User: The target is a DUF721 domain-containing protein from Candidatus Acetothermia bacterium.

Target sequence: MNKKEIEEVFRRLNLLQDFHRQAPVLLWSEATGERLASSSEALYVKDGILHVRVESPSAGSELRLRSERIIDRLNGLVGRETVRRIKIEIGGKNEPSD

Starting minibinder: MTLEDVIEAIVSSEKADEFLKAIRKVNRNPSPGRERELRRLLREILPPEPDVSDDEIDEMLKFLKRFVERIERQAQ

Predicted starting complex, target first:
């Protein structure tokens, strides 16, 4: 295999890796629906955990209640079990210091 | 057919580089002609069976355009 062919194979393998990392983030709104998507933000996937920031504790509670359904939708859209768990972070640049 | 199946088909195709270039053209400056070429290439890349509807192709392309745009933005 020549140098050009090796570079093409490496590029293609990186594309698959990028797909597995990015797809749950890109598909978040389709998996959650417009209302939850507008009050949350999928950040990244690491070790099967999708990290999500929500605007409020109430958005977090609703998301936690629906997590299994959302995970099933994401994995169904992707085609494999890419997400095992959702980790919820409450986002607030104005969080109390105490 | 799942999005992972589509990505696998693209990665395995001799037309992979041509397809990615076509997506970049559409992302940079969309036009009906560029959209038609992109659709044609995807159909050539996907297996001939089972038949994939035009709606399914449109959903695949919607995802693929966003995916390529995102990974290229992150590479800057």
């Amino acid at each position: 295999m020549n140098k050009k062919e090796i570079e093409e194979v490496f590029r293609r393998l990186n594309l698959l890796q990028d797909f597995h990392r990015q797809a749950p983030v890109l598909l978040w709104s389709e998996a959650t629906g417009e209302r939850l998507a507008s009050s949350s933000e999928a950040l990244y996937v690491k070790d099967g955990i999708l990290h999500v920031r929500v605007e409020s504790p109430s958005a977090g509670s609703e998301l936690r209640l629906r997590s299994e359904r959302i995970i099933d939708r994401l994995n169904g859209l992707v085609g494999r079990e890419t997400v095992r768990r959702i980790k919820i972070e409450i986002g607030g640049k104005n969080e109390p210091s105490d | 057919m799942t999005l992972e199946d589509v990505i696998e088909a693209i990665v395995s195709s001799e037309k992979a580089d041509e397809f990615l270039k076509a997506i970049r053209k559409v992302n940079r400056n969309p036009s009906p002609g560029r959209e038609r070429e992109l659709r044609r290439l995807l159909r050539e890349i996907l297996p001939p069976e089972p038949d994939v509807s035009d709606d399914e192709i449109d959903e695949m392309l919607k995802f693929l355009k966003r995916f390529v745009e995102r990974i290229e933005r992150q590479a800057q």

Expert: All structures and binding effects here are computed estimates that only experiments could confirm.

User: Binder I71 packs against target D18. Does I71V leave affinity intact?

Expert: No, predicted affinity drops, so the starting design remains the parent. Valine still touches D18, but its smaller side chain may fill the space less well.

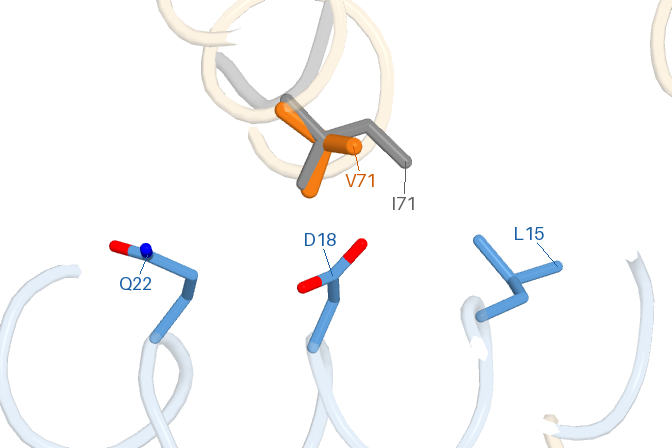
I71V near target L15, D18 and Q22, with the old side chain gray, the new one orange and target residues blue. In every panel, a dashed line is a polar contact in that particular model; only those that persist from model to model count as bonds in the text.

User: Binder L3 touches target F19 and L27, E4 salt-bridges target R80, I7 meets target L16 and F19, and R66 hydrogen-bonds to target L26. Should L3Q+E4H+I7L+R66N go into affinity maturation?

Expert: No, it is predicted to undermine binding badly. H4 replaces the salt bridge with a hydrogen bond, and N66 loses the bond to L26's backbone. Either could matter, but no mutation is isolated.

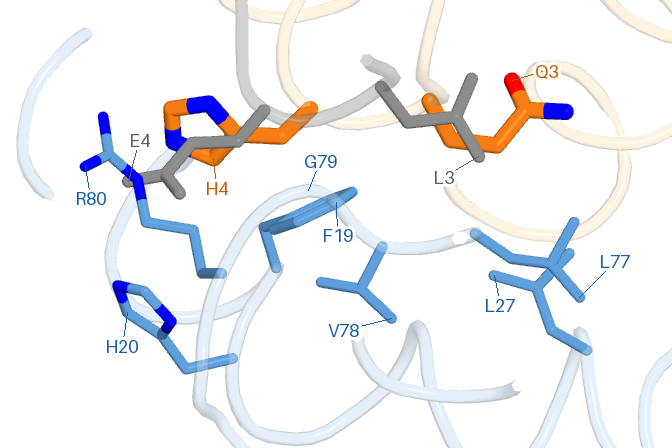
E4H and L3Q near target F19, L27 and R80.

User: Binder V11 lies against target R12 and L15, and Q74 hydrogen-bonds to target Q22. With L3 and E4 changed again, what does L3D+E4K+V11I+Q74R do to the complex?

Expert: It greatly weakens predicted binding, leaving no reliable pose. Aspartate beside hydrophobic target F19 and lysine beside positive R80 are plausible liabilities.

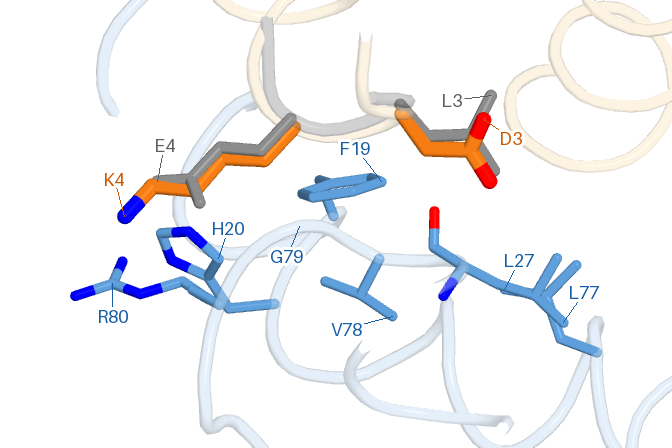
E4K and L3D overlaid on the parent's pose, near target F19, L27 and R80.

User: Binder F67 nestles among target L15, D18, F19, Q22 and L26, a helical turn from I71. Could F67Y+I71T weaken the interaction?

Expert: Yes, the predicted loss is large. Y67 hydrogen-bonds to the target backbone at L15 and F19, while T71 shifts from D18 to L15. Those bonds may not repay the cost of burying polar groups.

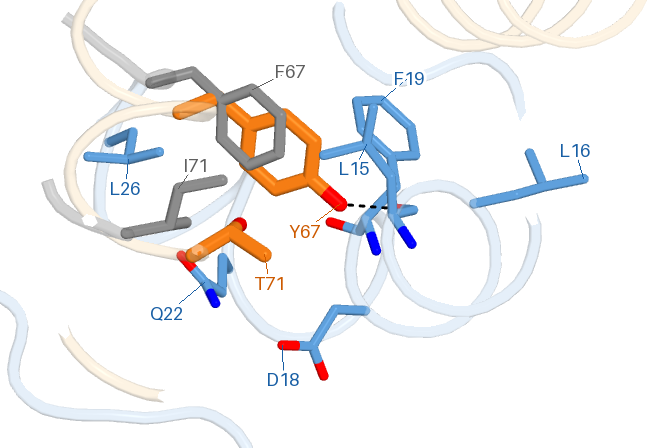
F67Y+I71T among target L15, D18, F19 and Q22.

User: Binder L3 touches target F19 and L27, and E59 sits near the like-charged target E30. Does L3A+E59D leave affinity intact?

Expert: No, computed affinity falls sharply. A3 loses L27, and binder I7 and E8 lose target L16. D59 avoids E30, but any relief seems outweighed, perhaps by looser packing along the first helix.

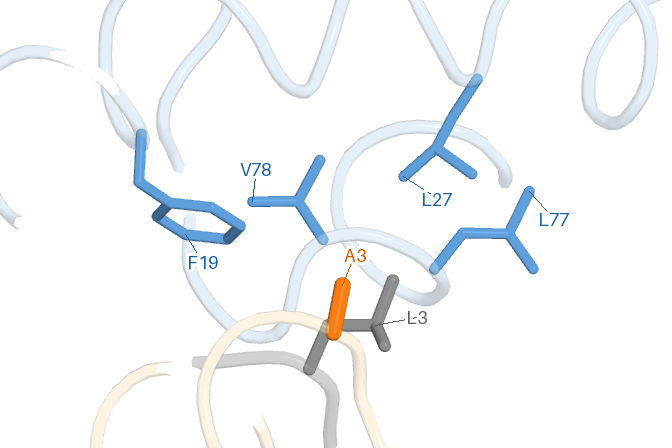
L3A near target F19, L27 and L77.

User: Binder V11 and S13 contact target R12, R66 and R70 rest on target L26, and R70 hydrogen-bonds to target Q22. Should V11D+S13W+R66F+R70Q go forward?

Expert: No, predicted binding is far worse. Without a dependable pose, contacts cannot tell us which mutation is responsible.

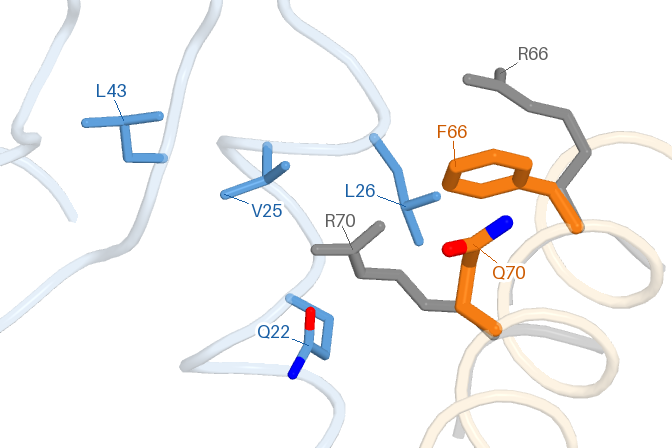
R70Q and R66F overlaid on the parent's pose, near target Q22 and L26.

User: What does L3M+R70W do to the complex, given that L3 touches target F19 and L27, and R70 target Q22 and L26?

Expert: It weakens it in the prediction. M3 loses L27, and W70 lies against target D18, R21 and Q22 without the hydrogen bond. Losing that bond may contribute, and new salt bridges to target E30 apparently don't compensate.

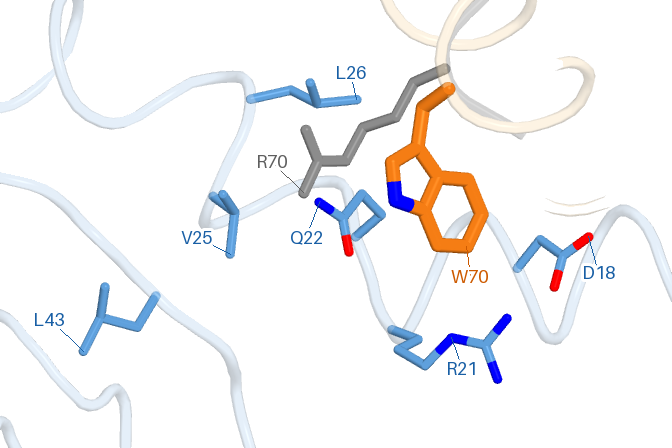
R70W near target D18, R21, Q22 and L26.

User: Could L3Q+I71L, changing the residues against target F19, L27 and D18, weaken the interaction?

Expert: Yes, it is expected to weaken it greatly. Both positions keep their partners, and Q3 adds a backbone hydrogen bond with target L77, so the contacts don't explain the loss.

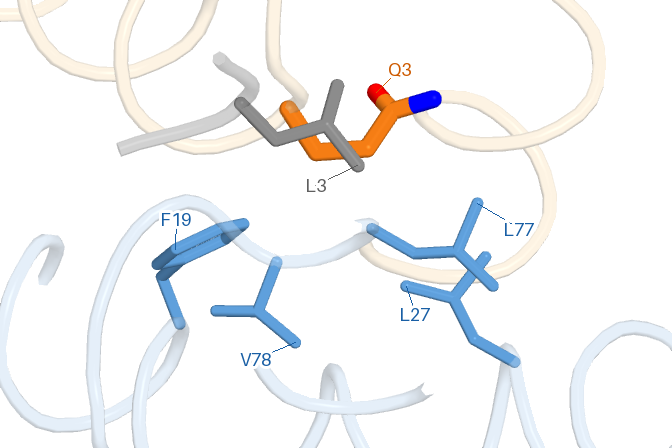
L3Q near target F19, L27 and L77.

User: Does F67Y alone, in the site between target L15, F19 and L26, leave affinity intact?

Expert: No, predicted affinity drops steeply. The hydrogen bonds to the target backbone reappear, but binder E8, S13 and I71 lose contacts. One added hydroxyl suffices, probably because it is costly to bury and disturbs the fit.

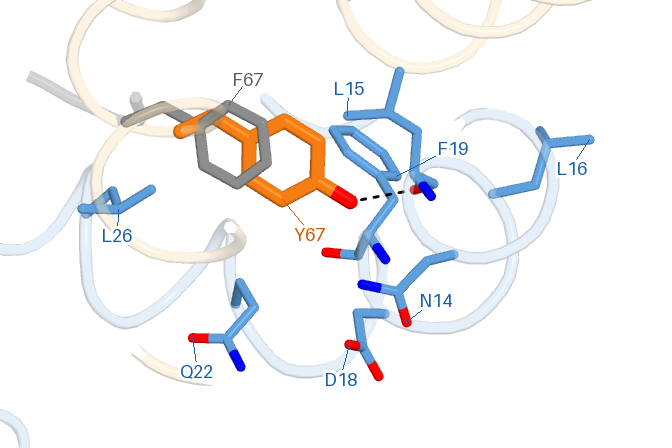
F67Y among target L15, F19, Q22 and L26.

User: Binder E8 touches target L16, and L3 touches target F19 and L27. Should L3N+E8K go into maturation?

Expert: It's optional; predicted binding is about the same, and the parent stays. N3 loses L27 but hydrogen-bonds to target L77's backbone, which may compensate. K8 keeps L16 despite nearing positive target R80.

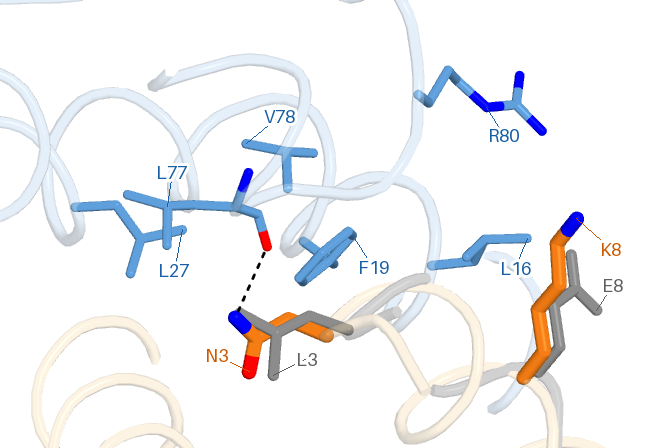
L3N+E8K near target L16, F19, L77 and R80.

User: Binder I7 sits against target L16 and F19. What does I7M do to the strength of the complex?

Expert: It is predicted to strengthen it, and this becomes the parent. M7 keeps F19 and trades L16 for target L15. Its flexible, unbranched chain probably fits this hydrophobic patch better.

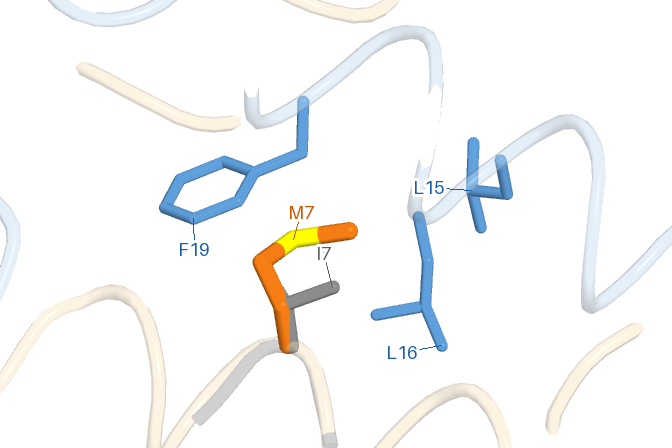
I7M beside target L15, L16 and F19.

User: Binder F63 contacts target F19, A23, L26 and L27, while E4, E8 and R66 meet target R80, L16 and L26, respectively. Could E4D+E8W+F63Y+R66A weaken the interaction?

Expert: Yes, modelled binding weakens. Y63 retains only L27, A66 just grazes L26, and D4 loses the salt bridge. These losses may outweigh D4's new bond to target H20 and W8's reach to target L13.

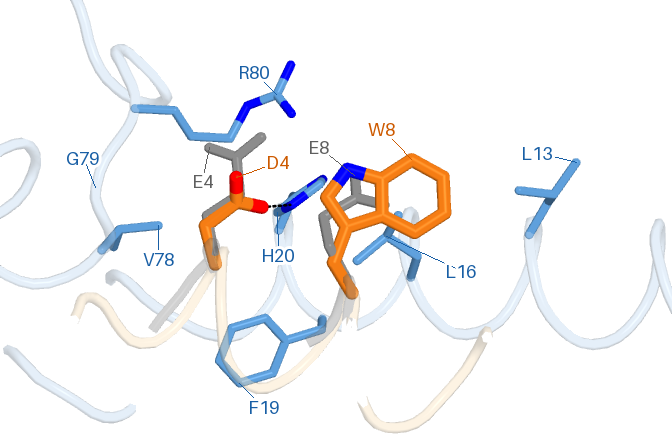
E4D and E8W near target L13, L16, H20 and R80.

User: Does L3D+R66F leave affinity intact, replacing the leucine on target F19 and L27 and the arginine bonded to target L26?

Expert: No, predicted affinity plunges, and the pose is uncertain. Burying a charge at position 3 or removing the arginine's hydrogen bond could be responsible.

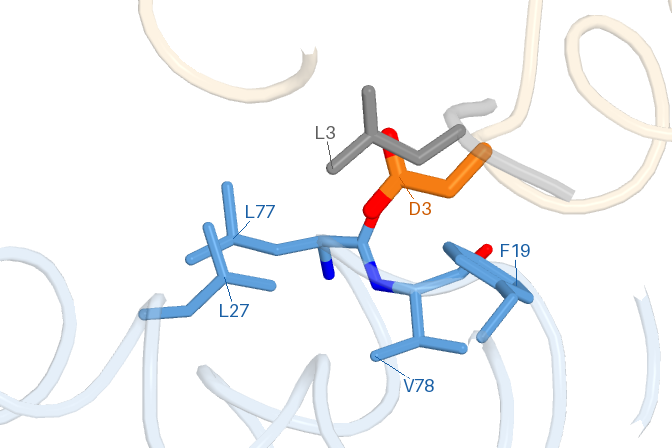
L3D overlaid on the parent's pose, near target F19 and L27.

User: Binder F63 covers the hydrophobic patch around target A23, and I71 meets target D18. Should F63H+I71P go forward?

Expert: No, computed binding is far poorer, with no trustworthy pose. Histidine is more polar and proline disrupts helices, so either could hurt.

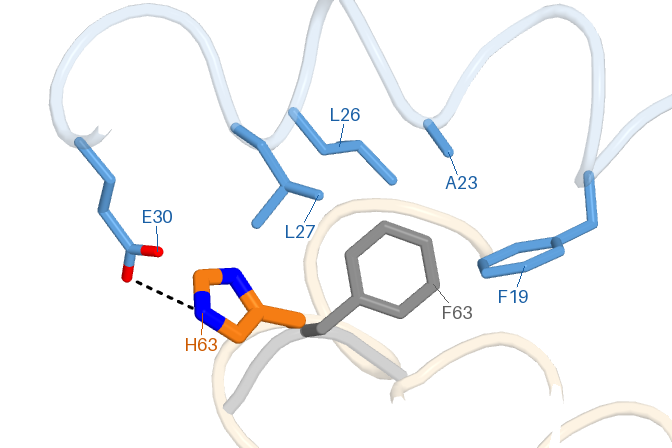
F63H near target F19, A23, L26 and L27.

User: Binder E4 pairs with target R80, V11 touches target R12, L15 and L16, Q74 bonds to target Q22, and R24 has no stable contact. What does E4N+V11E+R24A+Q74L do to the complex?

Expert: It strengthens predicted binding, and all four mutations join the parent. N4 exchanges the salt bridge for a hydrogen bond to target H20 while still touching F19 and R80. E11 touches L16, L74 rests on Q22, and binder I10 gains target L15. A24 has no partner here, and no single mutation can be credited.

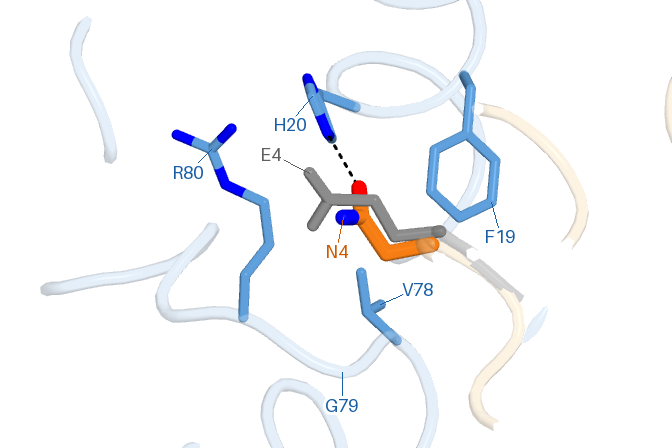
E4N near target F19, H20, V78 and R80.

User: Binder I71 still touches target D18. Could I71L weaken the interaction?

Expert: Unlikely; predicted binding stays similar, and the parent keeps I71. Leucine holds D18 and adds target F10. Given valine's result, size may matter more than branching. This also casts suspicion on L3Q in L3Q+I71L, although the parent differs.

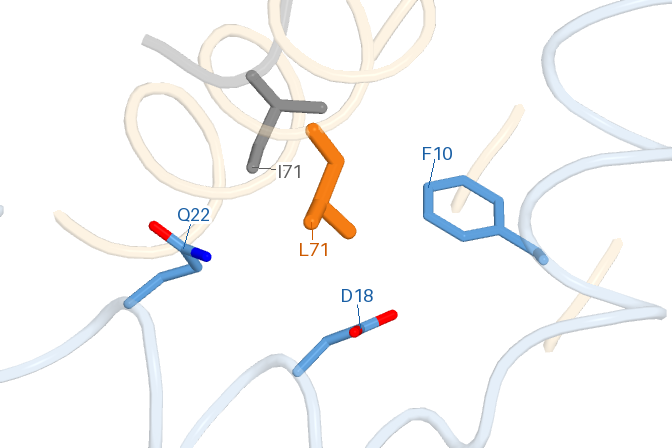
I71L near target F10, D18 and Q22.

User: Binder N4 contacts target F19, H20, V78 and R80, and R70 spans target Q22, V25 and L26. Does N4D+R70N leave affinity intact?

Expert: No, expected affinity falls heavily. D4 loses F19 and H20. N70 still hydrogen-bonds to Q22 but packs only against L26, so reduced coverage at either site may be responsible.

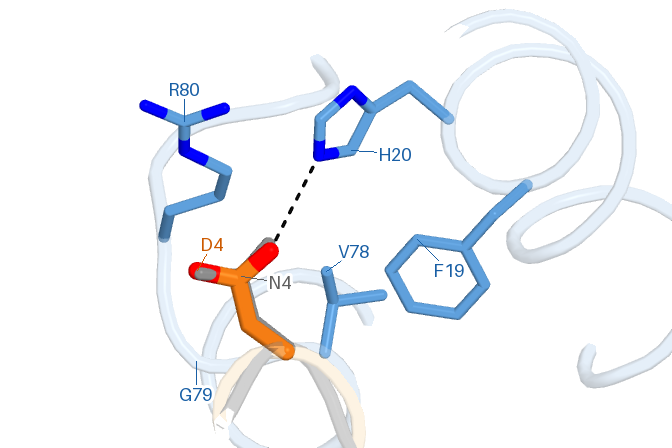
N4D near target F19, H20 and R80.

User: Binder D17 salt-bridges target R11 near the like-charged target E8, while binder K21 has no lasting contact. Should D17V+K21L go into maturation?

Expert: Yes, it is predicted to boost binding and is kept. V17 packs against target F10 and R11, L21 against target E7 and F10, and binder L20 also gains F10. The second helix seems to form a hydrophobic cradle for that ring, and easing charge repulsion may help too.

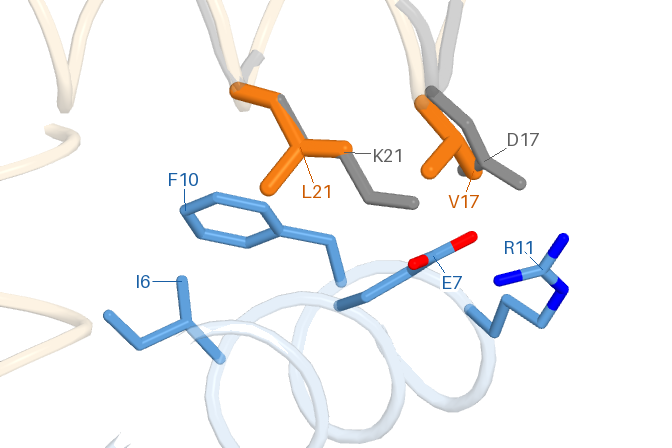
D17V+K21L near target E7, F10 and R11, with the old binder overlaid on the new pose.

User: Which design is best overall?

Expert: The one carrying E4N+I7M+V11E+D17V+K21L+R24A+Q74L, which has a confidently modelled interface and far better predicted binding than the start.

Final sequence: MTLNDVMEAIESSEKAVEFLLAIAKVNRNPSPGRERELRRLLREILPPEPDVSDDEIDEMLKFLKRFVERIERLAQ

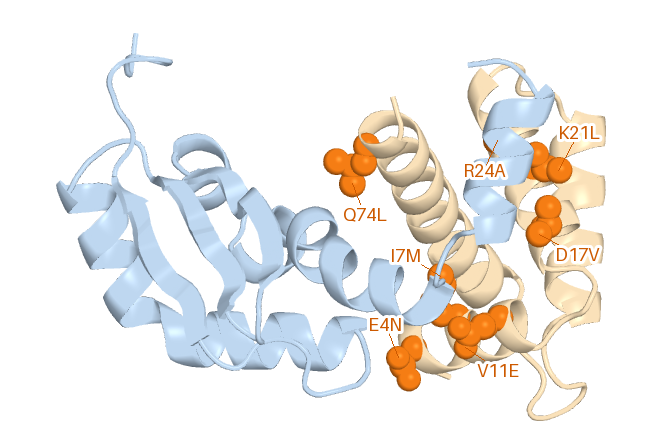
The final complex, with the target pale blue, the binder pale orange and side chains that differ from the start as orange spheres.

User: What does this target want from a binder?

Expert: The predictions favor hydrophobic coverage of target F10, L15, F19 and L26. That means phenylalanines at binder positions 63 and 67, methionine at 7, aliphatic side chains at 17, 20 and 21, and isoleucine or leucine at 71. Around that core they favor hydrogen bonds from binder N4, R66 and R70 to target H20, L26 and Q22, respectively, though those positions change only in combinations.

They most clearly disfavor tyrosine at binder position 67 and valine at 71. Every combination replacing F63, R66 or R70 also fares worse. Leucine is the safest choice at position 3, where only asparagine, alongside E8K, preserves predicted binding.